The binder covers a surface of the target made up of a hydrophobic patch (Ile4, Leu11, Leu15, Phe31, Ile58), the acidic Glu30 beside it, and a polar stretch around Asn63 and Arg64. The target is a fungal (Pezizomycotina) protein containing a phenylalanine--tRNA ligase beta subunit B1 domain, and the binder is an antibody Fv. Nothing here has been tested experimentally: all structures and effects on binding are computed.

Target sequence: MPTITVNKADLFKSLGREYTTQEFDELCFEFGIELDEDTTDQDRKEKDGSERPPELKIEIPANRQD

Starting design: VH: QVQLQQSGAELMNPGASVKISCKSTGYNVLERWLEWVKQRPGHGLEWMGEILAVLDVINHNEKFKGKAIFTADASSNTAYMELSSLTSEDSAVYYCARVIGGGNTAMDYWGQGTLVTVSA VL: DVLMTQTPLSLPVSLGDQASISCRSSQTLLNSDGNTYLEWYLQKPGQSPKLLIYKVSNRYSGVPDRVSGSGSGTDFTLKISRVEAEDLGVYYCFQASHGPWTFGGGTKLEIK

The predicted pose of the binder on its target:
Amino acid sequence: MPTITVNKADLFKSLGREYTTQEFDELCFEFGIELDEDTTDQDRKEKDGSERPPELKIEIPANRQD
Amino acid sequence: QVQLQQSGAELMNPGASVKISCKSTGYNVLERWLEWVKQRPGHGLEWMGEILAVLDVINHNEKFKGKAIFTADASSNTAYMELSSLTSEDSAVYYCARVIGGGNTAMDYWGQGTLVTVSA
Amino acid sequence: DVLMTQTPLSLPVSLGDQASISCRSSQTLLNSDGNTYLEWYLQKPGQSPKLLIYKVSNRYSGVPDRVSGSGSGTDFTLKISRVEAEDLGVYYCFQASHGPWTFGGGTKLEIK
């Protein structure tokens, strides 16, 4: 599986700090993983008027997965 | 300056559990892959698995799945490995090691090792 | 699992000699991403391993020019052009191209 999706707010809360998109992208690069998408500035509205929370889509290298 | 400091040697009874700590200074332990490596006398080095705590991603060598549990604590900047149901096969030196980064898998900083001895 | 076979098991040398250590994998280490995740480590008695070479031929910071790595596919070589006392110890190759990642059995570089 090359991509995982995480709730942005939940991830940062569990880590005990927030990261800017640039900070998080740099962190991903240092790990040899890739930040594919940050949905913060995308249209996240649902049919019922609610709004999907911002998400981070991250690619894991194949050699770290069986 | 990056350093990984591991907890001290352990003398354990068969069937017990042990938790080895790996405290990071000089970088945030959650923000790099951390590898765990086993070294038994006469058996060389074995990769046990890894954790990327920032994403809560854990990969095991299947041989150690169910034997080893990897965790990390942000507030203490410390990673842990817990070994369960100890047998004489678990007597070894265990290392934690940080990955270099930038699309690499190489382990550039290693802890000093923790000797676990399981009595007969 | 990928089997990593190192030869020789023991390599006695005189200071100043060239040393050559072989590592052979049971399957190609060239990944679909174009990278070959083959690494070399040195472990001195009573110490943790130290990184020497990553991705076949890249020297880690602080590793002297006399240490070099080469190879491709399934065959890899570590060379030390002029052995010094600080080079003595056990050398391990390591592959991170295929899970589970595996070490070679080690090559002890020692004085004749």

Residues are numbered sequentially along each chain, not by an antibody scheme. Each variant is built on, and compared with, the working design, the best one up to that point.

## Heavy-chain N104G and light-chain W101F

Heavy-chain Asn104, in CDR-H3, only grazes target Arg64. Light-chain Trp101, in CDR-L3, packs against target Asn63 and Arg64 and hydrogen-bonds to the Asn63 backbone. Together, the substitutions are predicted to benefit binding, and both enter the working design.

Phe101 keeps only the packing on Asn63, and Gly104 remains marginal, but heavy-chain Gly102 and Gly103 gain backbone hydrogen bonds to target Glu30. Smaller residues may let CDR-H3 settle against the target, though neither substitution can be credited alone.

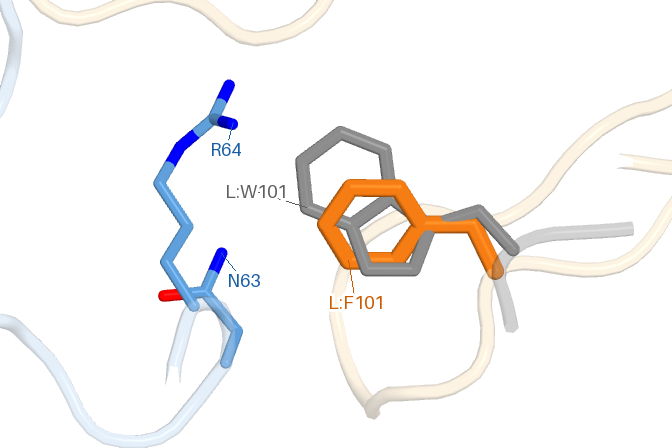
Light-chain W101F beside target Asn63 and Arg64, with the old side chain in gray, the new one in orange and target residues in blue. Each close-up shows one of several predicted models, with close polar atoms joined by dashes; the text goes by what most predictions agree on, which may be fewer bonds.

## Heavy-chain L52V and N59F

In CDR-H2, Leu52 packs against target Phe31, while Asn59 hydrogen-bonds to the backbone of target Arg64 and rests on Asp66. The variant shows poorer predicted binding and is set aside.

It cannot be placed reliably on the target, so its contacts are unknown. Valine may fall short of Phe31, and a phenylalanine side chain cannot replace the hydrogen bond of Asn59.

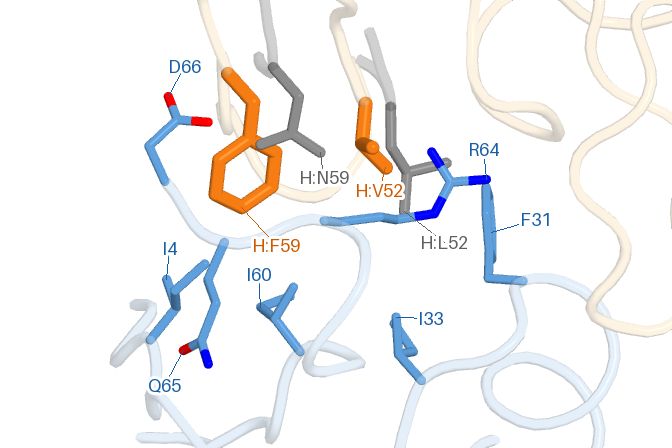
Heavy-chain L52V and N59F, with target residues including Phe31, Arg64 and Asp66.

## Heavy-chain V99K and G102R

Both positions lie in CDR-H3, where Val99 brushes target Arg64 and the Gly102 backbone hydrogen-bonds to target Glu30. This variant probably binds far worse, according to the prediction, and is dropped.

No dependable complex emerges. Lysine would bring positive charge near Arg64, and arginine, although complementary to Glu30, may not fit where glycine lets the backbone approach closely.

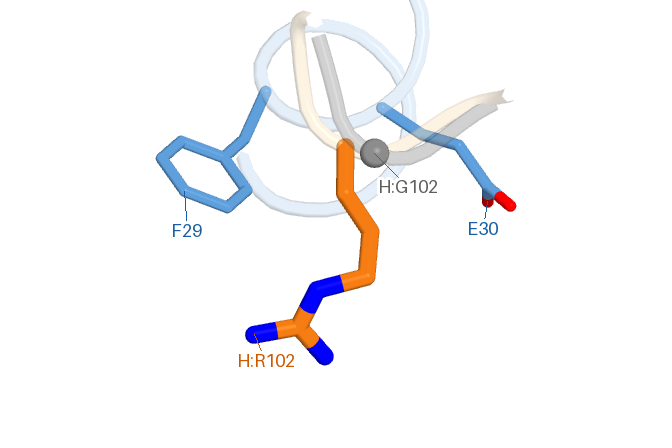
Heavy-chain G102R beside target Phe29 and Glu30.

## Heavy-chain R32L

Arg32, in CDR-H1, forms a salt bridge with target Glu30 in the starting design, but only skims Glu30 and Phe31 in the working design. With R32L in place, the binder is expected to hold the target more loosely, so arginine stays.

Leucine does pack against Glu30. That nonpolar contact probably fails to make up for removing a positive charge near the carboxylate.

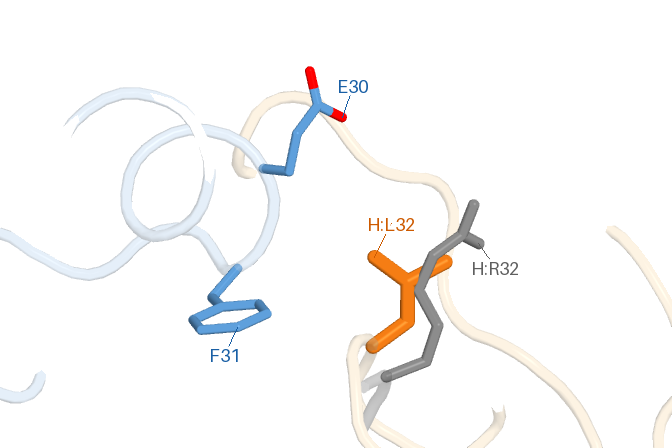
Heavy-chain R32L beside target Glu30 and Phe31.

## Heavy-chain W33L

Trp33, in CDR-H1, packs against target Phe31 and Arg64 and hydrogen-bonds to the Phe31 backbone. The predicted change in binding is a large decrease, and tryptophan is retained.

The variant's position on the target is uncertain. Leucine lacks both the indole NH and the broad ring, which probably links the hydrophobic and polar parts of the site.

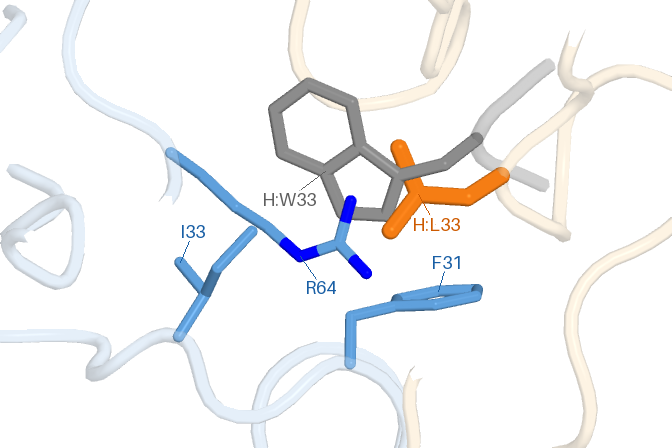
Heavy-chain W33L with target Phe31, Ile33 and Arg64.

## Heavy-chain N59R and light-chain S97Y

Heavy-chain Asn59 contacts target Asp66 and the Arg64 backbone, and light-chain Ser97, in CDR-L3, lies at the fringe of target Asn63. Following these substitutions, the modelled complex is much less stable, and neither is kept.

There is no trustworthy structure to inspect. Arginine could disrupt the short backbone hydrogen bond or be repelled by Arg64, while tyrosine could crowd CDR-L3.

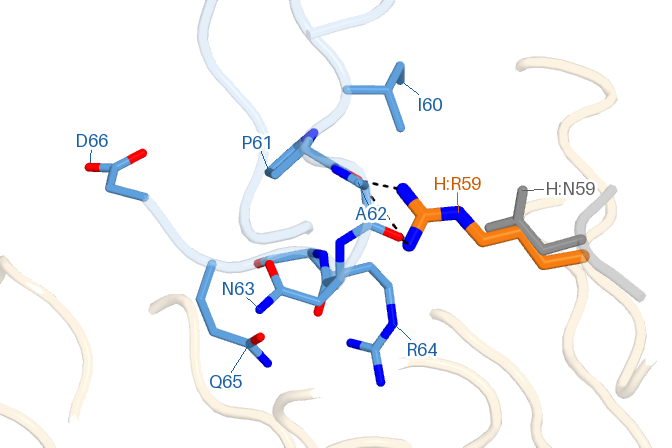
Heavy-chain N59R beside the target stretch from Ile60 to Asp66.

## Light-chain N31H and F101W

Asn31, in CDR-L1, has little contact with target Asn63, whereas Phe101 packs against it. The pair, which restores the original tryptophan, is predicted to be detrimental to binding and is not carried forward.

His31 packs on Asn63, and Trp101 regains its hydrogen bond to the Asn63 backbone and its packing on target Arg64. Heavy-chain Gly104 also hydrogen-bonds to Arg64, but heavy-chain Glu35 loses its salt bridge to that residue. The lost charge pair may outweigh all these gains.

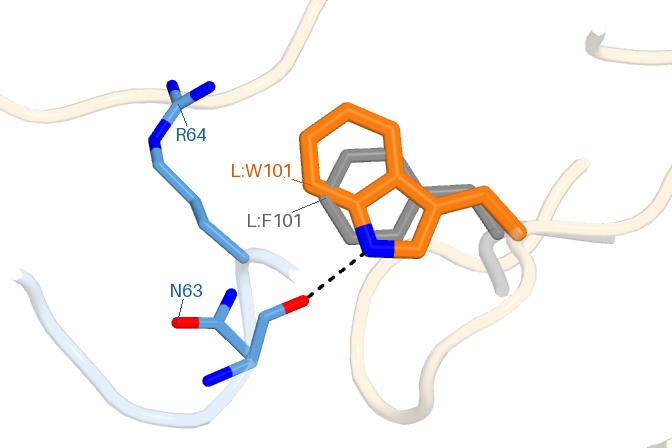
Light-chain F101W beside target Asn63 and Arg64.

## Heavy-chain G102W and light-chain F101L

Heavy-chain Gly102 bonds through its backbone to target Glu30, and light-chain Phe101 lies against target Asn63. The variant shows far poorer computed binding and is discarded.

Its binding mode is unresolved. As with G102R, a bulky residue may obstruct the approach of CDR-H3, although both variants carry a second substitution that could be responsible.

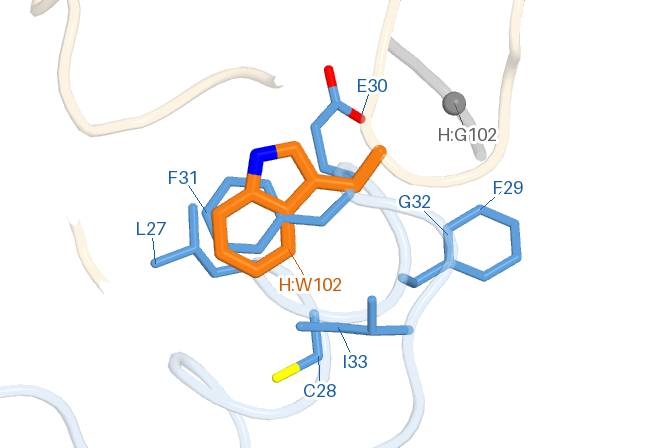
Heavy-chain G102W, laid onto the earlier design's pose, with target Leu27 through Ile33.

## Heavy-chain L55V and T105R

Leu55, in CDR-H2, packs against target Ile4, Leu11 and Ile58. Thr105, in CDR-H3, is at the margin of target Asn63 and Arg64. The prediction is that this variant binds worse, leaving the working design unchanged.

No reliable arrangement is found. Valine may underfill the hydrophobic patch, and arginine would again put positive charge near Arg64.

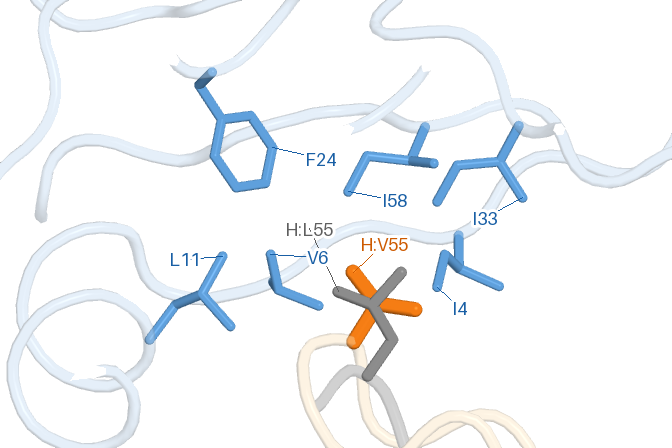
Heavy-chain L55V among target residues including Ile4, Leu11 and Ile58.

## Light-chain S97H

Ser97 makes only glancing contact with target Asn63. With histidine here, the binder is predicted to bind more loosely, so serine remains.

His97 is just as peripheral to Asn63, and the contacts do not explain the loss.

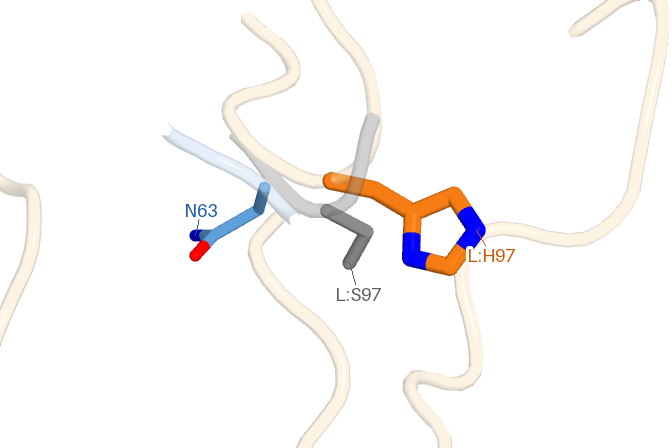
Light-chain S97H beside target Asn63.

## Heavy-chain L52F and V54L

In CDR-H2, Leu52 contacts target Phe31, and Val54 contacts target Leu15 and Phe31. Predicted binding increases, and both substitutions join the working design.

Both keep those contacts, while Phe52 adds target Ile33 and Leu54 adds target Leu11. Heavy-chain Trp33 shifts its packing and hydrogen bond from target Phe31 to Gly32, heavy-chain Glu31 gains packing on Phe31, and heavy-chain Gly103 loses its bond to target Glu30. Fuller coverage of the hydrophobic patch is the likely benefit of the pair.

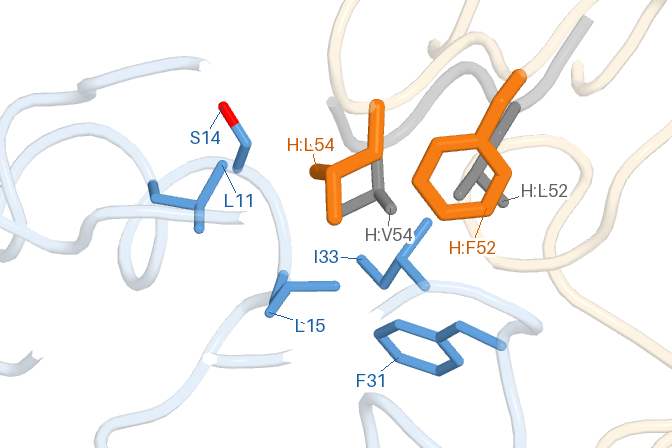
Heavy-chain L52F and V54L with target Leu11, Ser14, Leu15, Phe31 and Ile33.

## Light-chain A96R and G99Y

In CDR-L3, the Ala96 backbone hydrogen-bonds to target Asn63, which Gly99 scarcely reaches. Following these substitutions, the complex is predicted to be far less stable, and they are rejected.

Arg96 loses the hydrogen bond and sits near the like-charged target Arg64, while Tyr99 merely grazes target Asp66. Heavy-chain Trp33 loses its hold on target Gly32, and heavy-chain Asn59 its bond to Arg64. New contacts with target Phe29 and Asn63 apparently cannot offset these losses and the likely repulsion.

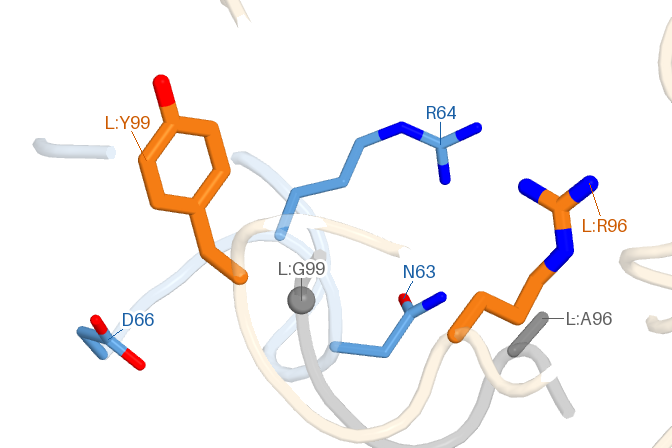
Light-chain A96R and G99Y with target Asn63, Arg64 and Asp66.

## Light-chain N31S and A96H

Asn31 lightly touches target Asn63, and Ala96 bonds to it through the backbone. The pair is predicted to harm binding and is left out.

His96 preserves the backbone bond, but Ser31 has no consistent contact. Among other shifts, heavy-chain Trp33 moves its hydrogen bond from target Gly32 back to Phe31, and heavy-chain Leu55 loses target Ile33. The cause is unclear, although a small displacement of the whole interface may contribute.

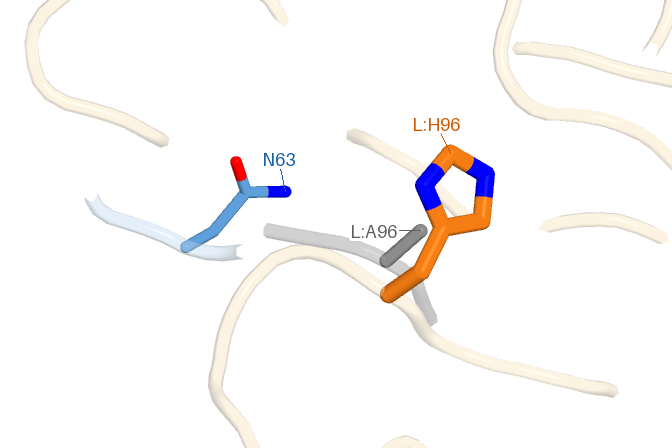
Light-chain A96H beside target Asn63.

## Heavy-chain R32Y and E50G

In the working design, Arg32 forms a salt bridge with target Glu30, and Glu50, in CDR-H2, both packs against and charge-pairs with target Arg64. The variant shows weaker predicted binding and is not adopted.

Tyr32 makes no steady contact, Gly50 hardly reaches Arg64, and heavy-chain Trp33 loses target Gly32. Heavy-chain Leu55 gains target Ile4 and Leu11, and heavy-chain Asn59 gains a hydrogen bond to Arg64, but losing two salt bridges probably costs more.

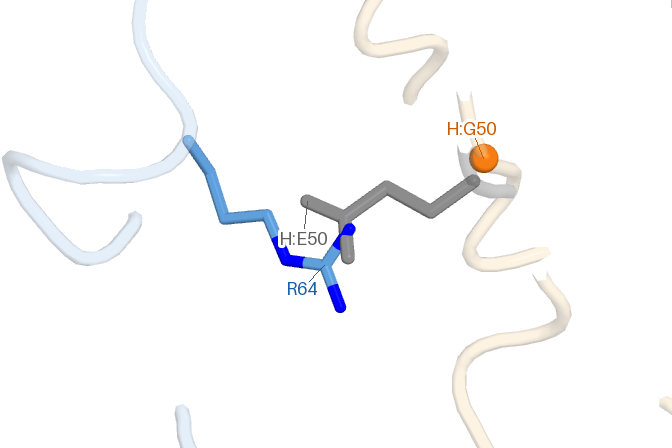
Heavy-chain E50G beside target Arg64.

## Heavy-chain E31Y

Glu31, in CDR-H1, packs against target Leu15 and Phe31. The model indicates that this variant probably binds better, and it becomes the working design.

Tyr31 touches the same two residues, and an aromatic ring likely suits these nonpolar neighbours better than a carboxylate does. Elsewhere, light-chain Gly99 gains a backbone hydrogen bond with target Asn63, and heavy-chain Leu55 loses target Ile33.

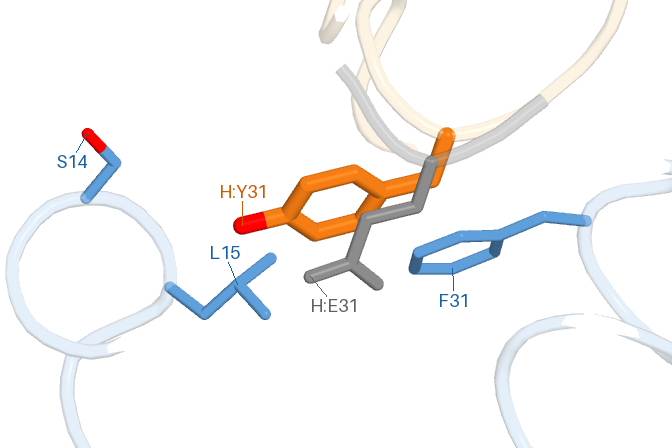
Heavy-chain E31Y with target Ser14, Leu15 and Phe31.

## Heavy-chain L55Y

Leu55 now packs against target Ile58. With tyrosine in its place, the binder is expected to bind far more loosely, so leucine is kept.

The variant cannot be positioned with confidence. This part of the patch may have no room for a long, rigid ring or its hydroxyl.

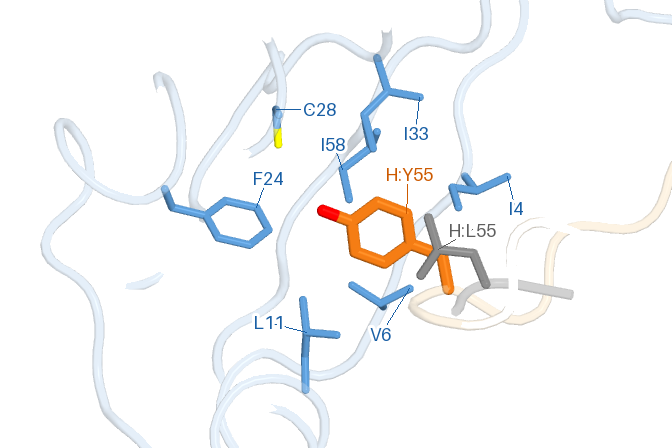
Heavy-chain L55Y among target residues including Ile4, Leu11, Ile33 and Ile58.

## The final design and what the target favors

The best design overall carries heavy-chain E31Y, L52F, V54L and N104G with light-chain W101F. It is predicted to bind far better than the starting design, with moderate confidence in the modelled interface.

Final design: VH: QVQLQQSGAELMNPGASVKISCKSTGYNVLYRWLEWVKQRPGHGLEWMGEIFALLDVINHNEKFKGKAIFTADASSNTAYMELSSLTSEDSAVYYCARVIGGGGTAMDYWGQGTLVTVSA VL: DVLMTQTPLSLPVSLGDQASISCRSSQTLLNSDGNTYLEWYLQKPGQSPKLLIYKVSNRYSGVPDRVSGSGSGTDFTLKISRVEAEDLGVYYCFQASHGPFTFGGGTKLEIK

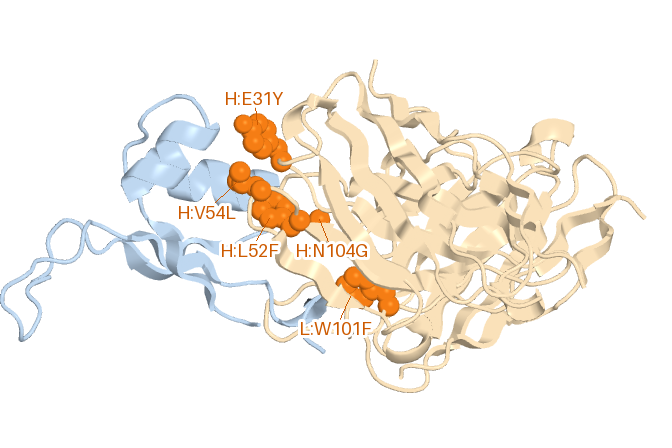
The whole final complex, with the target in pale blue, the binder in pale orange and side chains that differ from the start as orange spheres.

On the target's hydrophobic patch, the predictions favor heavy-chain Tyr31, Phe52 and Leu54 around Phe31, with leucine at heavy-chain 55 against Ile58. Heavy-chain Trp33 supplies both a broad ring and a hydrogen bond to the target backbone. They also favor complementary charges: heavy-chain Arg32 for target Glu30, and heavy-chain Glu35 and Glu50 for target Arg64.

Close backbone contacts appear to suit small residues, namely heavy-chain Gly102 and Gly103 at target Glu30 and Phe29, heavy-chain Asn59 at target Arg64, and light-chain Ala96 and Gly99 at target Asn63, where light-chain Phe101 adds packing. Many of these preferences rest on paired substitutions and remain tentative. The predictions argue against positive charge near target Arg64, removal of the salt bridges, leucine at heavy-chain 33, tyrosine at heavy-chain 55, and added bulk at the small residues of CDR-H3 and CDR-L3.